User: The target is the mycothiol-dependent maleylpyruvate isomerase metal-binding domain-containing protein from Actinomycetes.

Target sequence: MAHLTELHGTAMGEFDRRVREVKLTDWALPTPCADWDVHDLVNHLTTEQLWVPLLLGGARVEEVGDRLDGDNLGEEPITTWEVASREARTAWLAPSSLESTVHLSFGDAPAELYLWQMTFDLTVHAWDLARALGTDERLDPDLVKEVHAWLSDQDLGPGPMFGAPVEVGPDASPQDRLIARTGRTP

Starting antibody Fv, numbered sequentially along each chain: VH: QVQLQESGPGLVKPSETLSLTCTVSGGSIKDHYWNWIRQPPGKGLEWIGYVFGSTIKNYNPSLKSRVSVSVDTSKNQFSLNLGSVTAADTAVYYCARNLSKATPERKGGLLLPAVYWGQGTLVTVSS VL: QSALTQPASVSGSPGQSITISCTGTSSNIGGNNYVSWYQQHPGKAPKLMIYDVSYRPSGVSNRFSGSKSGNTASLTISGLQAEDEADYYCSSYTDSNNAVFGGGTKLTVL

Modelled complex:
């Protein structure tokens, strides 16, 4: 449990440092996520952070309804991300948070699974944001290793953020293998 | 690739307990929904119940008073106990794992269906 | 006494399209409930063909498609082939997260 919360912190840091690199002219740049520009990508992750305290507090998706639909970034997007991410991290670090059951869209699950999902989402989208901005794409090697190992036991189906795995050569780096597994070209 | 295999007695006497075990290989039992489903000969499929970890369980209301499902993570197995059986409980019994998701999507269905199935094992309830 | 109603049998000729219906209620089909479809050949375990109403798992032919309208879900098989002869089951989760199956439909390819 302490290890996963540390991995989550590392993943949060990887995405956060790229958010802080977004310049005023960058928000409309395309990303590796089809149909998403940088604003859409940052809004997605910010919205996911806003969900964390609600779900860890026992809320059901239908009780929240559409309150978090649409644009949650507003006129101060970097500040909005920073506040949302800090509040989500605080909720994860609260005593007994990982002992709870959360009500996810696909059913009830242990909060530990939800934390893995958030860690994976932050990790891959940190790469997406770096690619879109043309900045440093390198992720923490231990984070890459652990996320890839966890992902080996999950089903990735086609969807807006994931495609069919891309082939890589026998000498591909661990990061390239993870990124290719998600349907992205490293 | 994950594979599932049912095991247990093929013959159970009326009023006794039917006990089956599903052994999971090629994947972890953790963090997935694991089901028992049965099919009486010549008839349709009937869901018995699922388990996720040690605490998240749900059972078919028509069987709930007689059924329990458990997980043994050290053996990578999960098990079915169905008490007080009658001839009506004669069926092929399947274990199955649901599809999983790597992200916490907010739209779409609540639970994903079973995708990996064992081969099934016939259990006959007879004196 | 299945919670979901399917026709007992359907038949078609090679190359034709056929549709199998699955009718329930607002609590198991018509609401936010997503429907799955299974194919089962004799002596074999069911195979997932369609999930979440219309999605195909990897390795399932695009001849199989699914849809839902009101309290009725439908599986359509186009370009019917002899190997499609099997039993087909619909399934959903109720609002209480109970899995339910239809009674099954035997597809005969003539």
């Amino acid at each position: 449990m302490a290890h996963l919360t540390e991995l989550h912190g590392t993943a949060m840091g990887e995405f956060d440092r790229r958010v802080r690199e977004v310049k005023l002219t960058d928000w409309a740049l395309p990303t590796p996520c089809a149909d998403w520009d940088v604003h859409d990508l940052v809004n997605h992750l910010t919205t996911e952070q806003l969900w964390v305290p609600l779900l860890l507090g026992g809320a059901r998706v239908e009780e929240v309804g559409d309150r978090l639909d649409g644009d949650n970034l507003g006129e101060e997007p970097i500040t909005t991300w920073e506040v949302a991410s800090r509040e989500a991290r605080t909720a994860w670090l609260a005593p007994s948070s990982l002992e709870s059951t959360v009500h996810l869209s696909f059913g009830d699950a242990p909060a530990e699974l939800y934390l893995w999902q958030m860690t994976f989402d932050l990790t891959v989208h940190a790469w997406d944001l770096a690619r879109a901005l043309g900045t440093d794409e390198r992720l923490d090697p231990d984070l890459v290793k652990e996320v890839h190992a966890w992902l080996s036991d999950q089903d990735l189906g086609p969807g807006p953020m994931f495609g069919a795995p891309v082939e890589v050569g026998p000498d591909a780096s661990p990061q390239d293998r993870l990124i290719a597994r998600t349907g992205r070209t490293p | 690739q994950v594979q599932l295999q049912e095991s247990g007695p093929g013959l159970v006497k009326p009023s006794e307990t039917l006990s089956l075990t599903c052994t999971v290989s090629g994947g972890s039992i953790k963090d997935h929904y694991w089901n028992w489903i049965r099919q009486p000969p010549g008839k349709g499929l009937e869901w018995i119940g699922y388990v996720f970890g040690s605490t998240i369980k749900n059972y078919n209301p028509s069987l709930k008073s007689r059924v329990s499902v458990s997980v043994d993570t050290s053996k990578n197995q999960f098990s079915l106990n169905l008490g007080s059986v009658t001839a009506a409980d004669t069926a092929v019994y399947y274990c199955a794992r649901n599809l999983s998701k790597a992200t916490p999507e907010r739209k779409g269905g609540l639970l994903l269906p079973a995708v990996y199935w064992g081969q099934g094992t016939l259990v006959t309830v007879s004196s | 006494q299945s919670a979901l109603t399917q026709p007992a049998s359907v038949s078609g000729s090679p190359g034709q399209s056929i549709t199998i219906s699955c009718t329930g209620t607002s609590s198991n089909i018509g609401g936010n409930n997503y429907v799955s479809w299974y194919q089962q050949h004799p002596g074999k375990a069911p195979k997932l063909m369609i999930y979440d109403v219309s999605y195909r798992p990897s390795g399932v032919s695009n001849r199989f498609s699914g849809s839902k309208s009101g309290n009725t879900a439908s599986l359509t098989i186009s370009g019917l082939q002899a190997e499609d002869e099997a039993d087909y089951y619909c399934s959903s989760y109720t609002d209480s997260n109970n899995a339910v199956f239809g009674g099954g439909t035997k597809l005969t390819v003539l």

Model: All structures and changes in binding here are predictions, not measurements.

User: What happens with R to N at heavy position 97 and L to N at heavy 111?

Model: Heavy R97 forms a salt bridge with target D155, and heavy L111 rests against target F106 and G107. The variant ranks far below the start, which remains the reference. No reliable pose emerges, so lost charge pairing and hydrophobic contact are only possible causes.

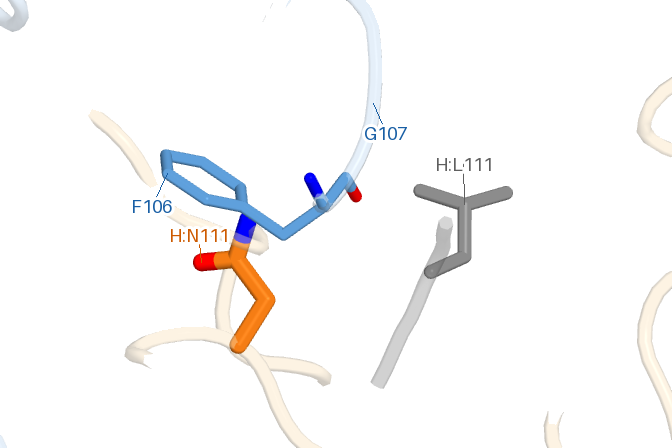
L to N at heavy position 111, overlaid on the earlier pose, with the old side chain gray, the new orange, and target F106 and G107 blue. Each close-up shows one of several predicted models, with close polar atoms joined by dashes; the text counts only contacts that most of the models share.

User: And A to F at heavy position 102?

Model: The alanine sits against target F120 and W150. The modelled interaction gets much weaker. Phenylalanine also reaches target L151, Q154, L156 and F162, probably crowding a space suited to a methyl group.

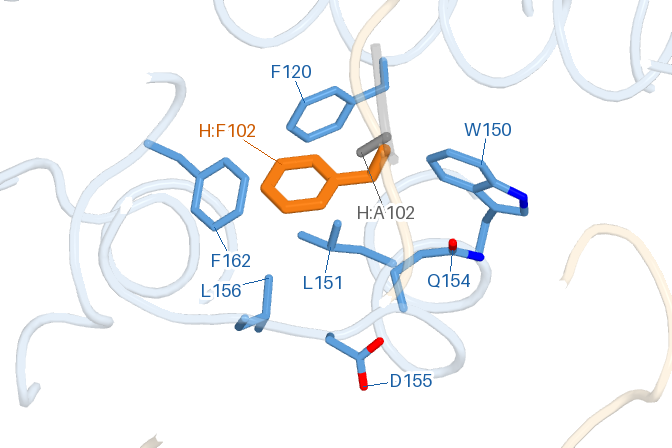
A to F at heavy position 102, among target F120, W150 and L156.

User: What about N to Q at heavy position 98?

Model: The asparagine only grazes target D155. This variant ranks higher and becomes the reference. Glutamine is equally peripheral, but heavy T103 gains target D121 and light Y55 gains target P158 and G159, suggesting an indirect effect on loop placement.

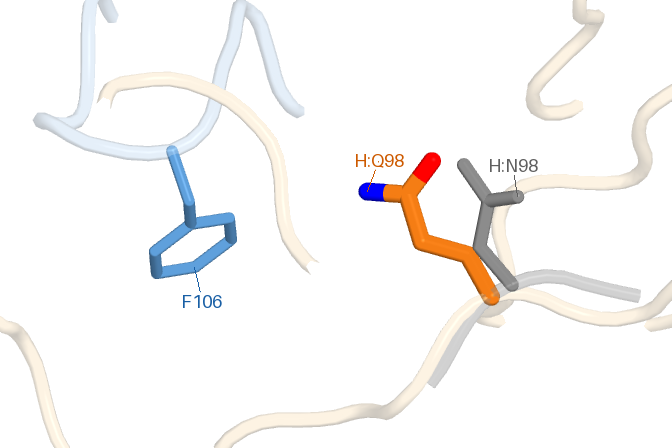
N to Q at heavy position 98, with target F106.

User: Suppose the heavy chain takes P to G at position 104, R to F at 106 and L to F at 110?

Model: The proline contacts target Y114 and Q117, the arginine pairs with target E48 and touches W51, and the leucine meets target S105. The combination is computed to be very unfavorable. In a shifted pose, heavy F106 touches target E48 and heavy F110 reaches target Q117, D121 and F162. Glycine holds no stable contact, and heavy S100 loses its hydrogen bonds to target D155, perhaps because the loop loosens.

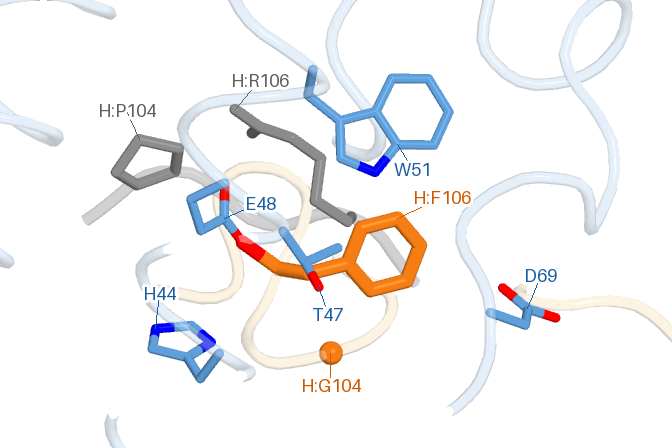
R to F at heavy position 106 and P to G at 104, with the old binder overlaid on the new pose near target E48 and W51.

User: How about R to L at heavy position 106, L to F at heavy 110 and N to E at light 98?

Model: Those heavy residues contact target E48, W51 and S105; light N98 has no lasting partner. The variant ranks lower. Heavy L106 meets target W51, L55, Y114 and the S105 backbone, while heavy F110 meets target L104, A109 and L113. The E48 salt bridge goes, but no single cause is isolated.

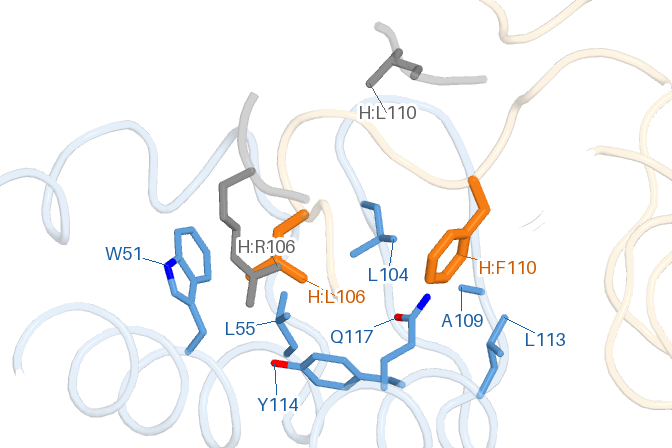
R to L at heavy position 106 and L to F at 110, near target W51, L55 and L113.

User: What of S to Q at heavy position 100, A to K at 102 and L to W at 111?

Model: The serine hydrogen-bonds to target Q154 and D155, the alanine touches target F120 and W150, and the leucine brushes target F106. This is expected to be a much weaker binder. Its pose is uncertain, though a long, charged lysine plausibly fits poorly in alanine's aromatic niche.

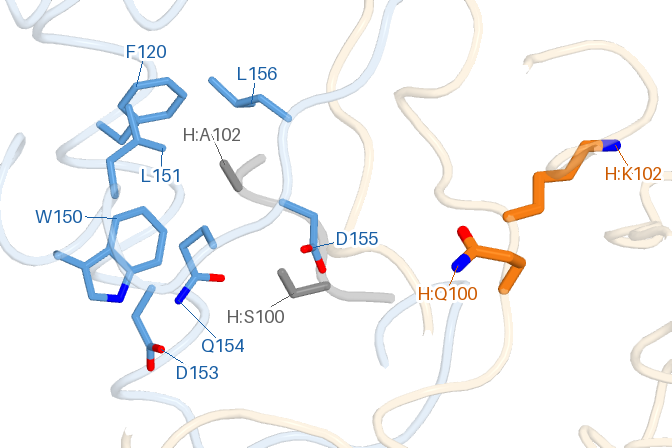
A to K at heavy position 102 and S to Q at 100, overlaid on the earlier pose near target F120, W150 and D155.

User: And L to H at heavy position 99, S to R at 100 and R to F at 106?

Model: The leucine lies against target D155, the serine bonds to Q154 and D155, and the arginine engages E48 and W51. The variant ranks far lower. Heavy H99 hydrogen-bonds to target D155, and heavy F106 contacts target E48, W51 and L55. Heavy R100 reaches target L113 and Q154 but gives up serine's D155 bonds, a likely cost.

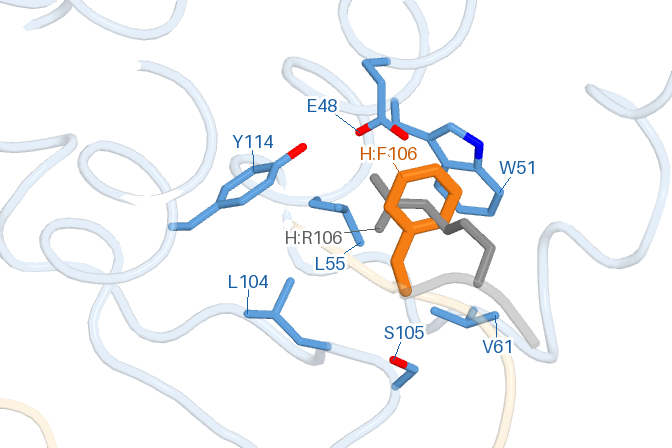
R to F at heavy position 106, beside target E48, W51 and L55.

User: What does T to F at heavy position 103 do?

Model: The threonine touches target F120, D121 and F162, and its backbone bonds to Q117. The modelled interaction gets weaker. The ring adds target M161, but the Q117 bond disappears, which may outweigh the extra packing.

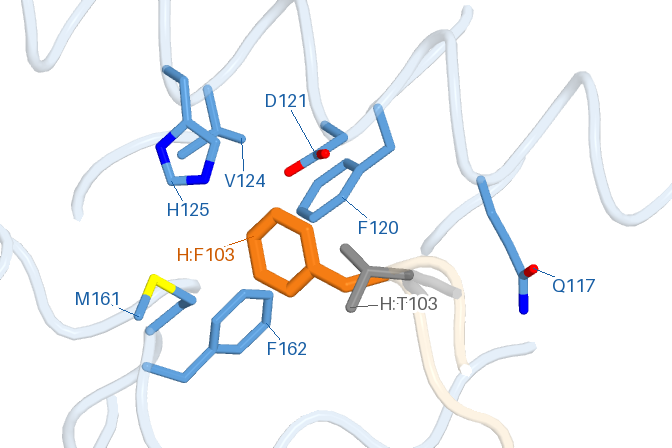
T to F at heavy position 103, among target Q117, F120 and F162.

User: What if T to F at heavy position 103 comes with R to P at 106?

Model: The threonine starts with those same contacts, and the arginine with target E48 and W51. This pair is computed to be favorable and becomes the reference. Heavy F103 now keeps the bond to target Q117, heavy P106 lies against target W51 and L55, and heavy P104 gains target E48 and D121. Proline may shape the loop to accommodate the ring, even without the salt bridge.

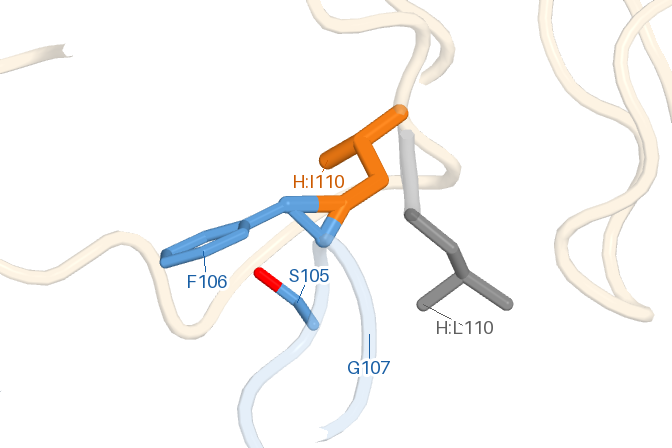
L to I at heavy position 110, beside target S105, F106 and G107.

User: Before that pair, there is also L to I at heavy position 110 alone, on the earlier reference with heavy T103 and R106. How does it compare?

Model: There the leucine contacts target S105. The variant ranks lower and is not carried forward. Isoleucine adds target F106, but heavy S100 loses a hydrogen bond to the target D155 backbone, possibly because branching near the backbone disturbs the loop.

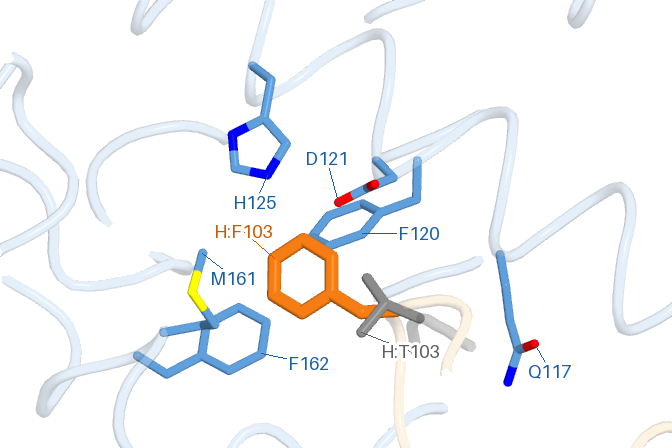
T to F at heavy position 103, near target Q117, F120 and F162.

User: With heavy F103 and P106 in place, what about S to Y at heavy position 28, F to I at 103 and P to I at 104?

Model: The serine skims target D153, the phenylalanine engages target Q117, F120 and F162, and the proline nestles among target E48, Y114, Q117, M118 and D121. The modelled interaction gets far weaker. Heavy Y28 stays peripheral, heavy I103 loses the Q117 bond, and heavy I104 touches only target L104 and Q117. Losing proline's fit probably contributes.

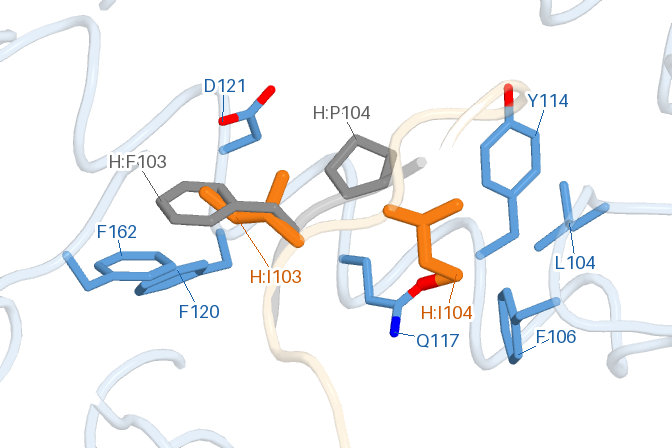
F to I at heavy position 103 and P to I at 104, near target L104, Q117 and F120.

User: And S to Y at heavy position 100 with K to Y at 101?

Model: The serine bonds to target Q154 and D155, and the lysine's backbone to target Q117. A weaker binder is expected. Heavy Y101 keeps that backbone bond and adds target P160, but heavy Y100 merely leans on target L113 and Q154, apparently a poor exchange for hydrogen bonds.

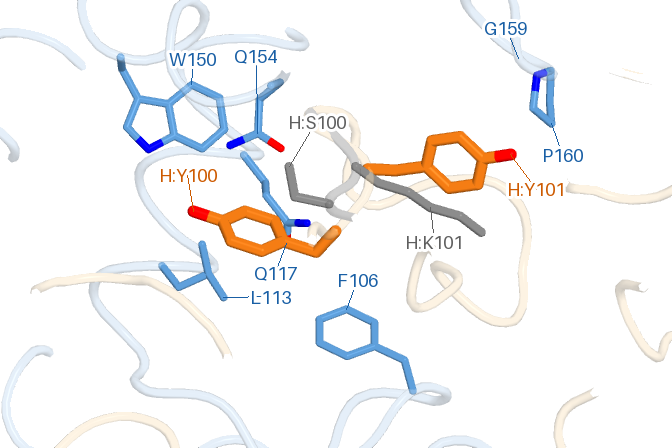
S to Y at heavy position 100 and K to Y at 101, near target L113, Q154 and P160.

User: How do K to R at heavy position 101 and P to G at 106 fare?

Model: The lysine's backbone bonds to target Q117, and the proline covers target W51 and L55. The variant ranks much lower. Arginine keeps the bond and adds target F106. Glycine bonds to target S105 but abandons the hydrophobic patch and probably makes the loop more flexible.

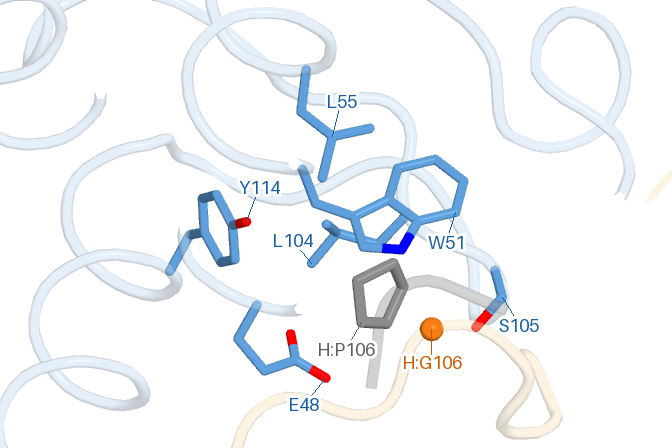
P to G at heavy position 106, near target W51, L55 and S105.

User: What about F to T at heavy position 103 with P to N at 104?

Model: The phenylalanine engages target Q117, F120 and F162, and the proline fills the site around target Y114 and M118. This is computed to be strongly unfavorable. Threonine touches target F120, D121 and F162 without the Q117 bond, while asparagine reaches only target F106 and Q117. Again, proline's shape seems hard to replace.

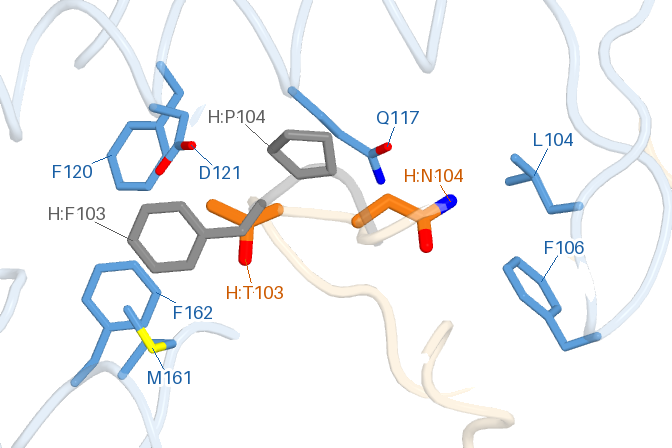
F to T at heavy position 103 and P to N at 104, near target F106, Q117 and F120.

User: And H to S at heavy position 32 with Y to F at 33?

Model: The histidine hydrogen-bonds to target D153, and the tyrosine to the target D108 backbone. The modelled interaction weakens sharply. Neither replacement holds a contact, and the salt bridge from heavy R97 and bonds from heavy S100 also go. These polar anchors may together position the neighboring loop.

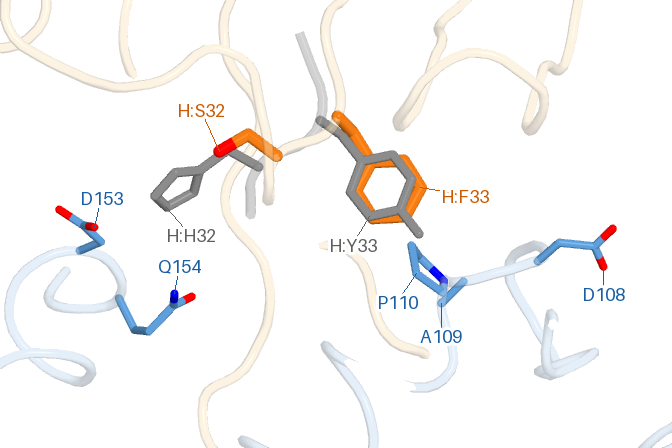
Y to F at heavy position 33 and H to S at 32, near target D108 and D153.

User: What of K to Y at heavy position 30, K to Q at 101 and L to I at 110?

Model: Heavy K30 grazes target D153, heavy K101 bonds to target Q117, and heavy L110 brushes target A109, L113 and Q117. The variant ranks lower. Tyrosine and glutamine preserve the old contacts, and isoleucine skims target F106. Heavy P104 loses target E48, but the contacts offer no clear explanation.

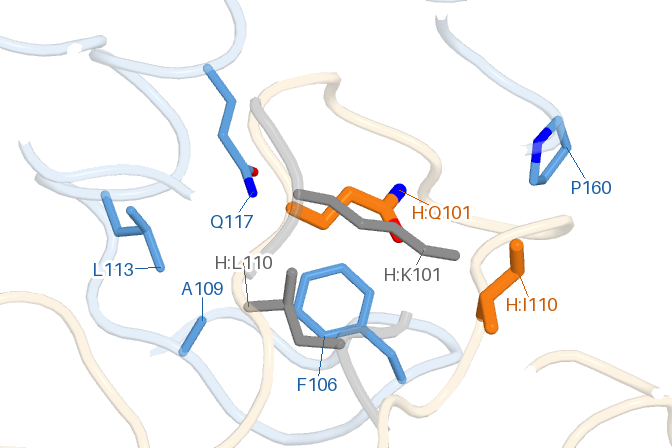
K to Q at heavy position 101 and L to I at 110, near target F106 and Q117.

User: How about L to I at heavy position 110, N to D at light 28 and N to G at light 97?

Model: The leucine lightly touches target A109, L113 and Q117, light N28 has no stable partner, and light N97 contacts target F106 and bonds to its backbone. This is expected to be a stronger binder and becomes the reference. Isoleucine meets target G107, aspartate stays unengaged, and glycine only grazes target F106. Heavy P106 gains a backbone bond to target S105, so the loops may settle differently, though no substitution can take sole credit.

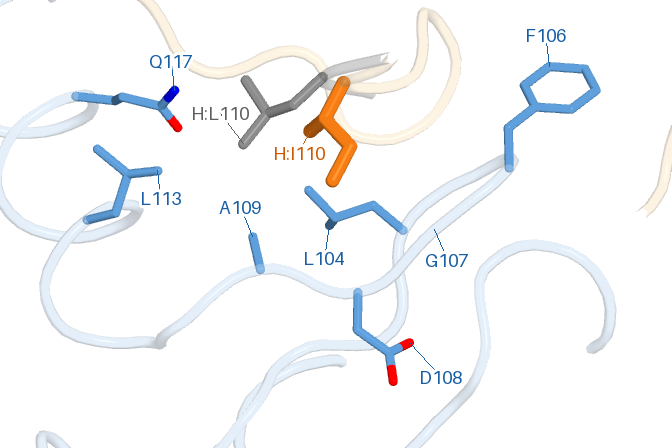
L to I at heavy position 110, near target F106, G107 and A109.

User: Which design ranks highest overall?

Model: That one, far above the start and with a confidently predicted interface. It carries heavy Q98, F103, P106 and I110, plus light D28 and G97.

Its sequence: VH: QVQLQESGPGLVKPSETLSLTCTVSGGSIKDHYWNWIRQPPGKGLEWIGYVFGSTIKNYNPSLKSRVSVSVDTSKNQFSLNLGSVTAADTAVYYCARQLSKAFPEPKGGILLPAVYWGQGTLVTVSS VL: QSALTQPASVSGSPGQSITISCTGTSSDIGGNNYVSWYQQHPGKAPKLMIYDVSYRPSGVSNRFSGSKSGNTASLTISGLQAEDEADYYCSSYTDSGNAVFGGGTKLTVL

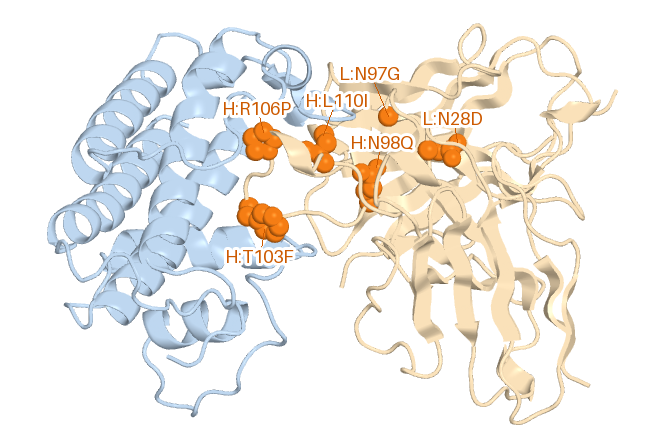
The whole final complex, target pale blue and binder pale orange, with side chains that differ from the start as orange spheres.

User: What does this target want from a binder?

Model: The predictions favor well-placed polar anchors: heavy H32 on target D153, heavy Y33 on the target D108 backbone, and positive heavy R97 with small, hydrogen-bonding heavy S100 on target D155. They also favor compact nonpolar side chains: alanine at heavy 102 against target F120 and W150, proline at heavy 104 against target Y114 and M118, and proline at heavy 106 against target W51 and L55.

Phenylalanine at heavy 103 and isoleucine at heavy 110 are favored only alongside their partner substitutions. The predictions argue against bulk at heavy 102 and, from combined substitutions, against enlarging heavy 100, replacing either proline or removing the polar anchors. Extra contacts alone do not ensure a stronger modelled interaction.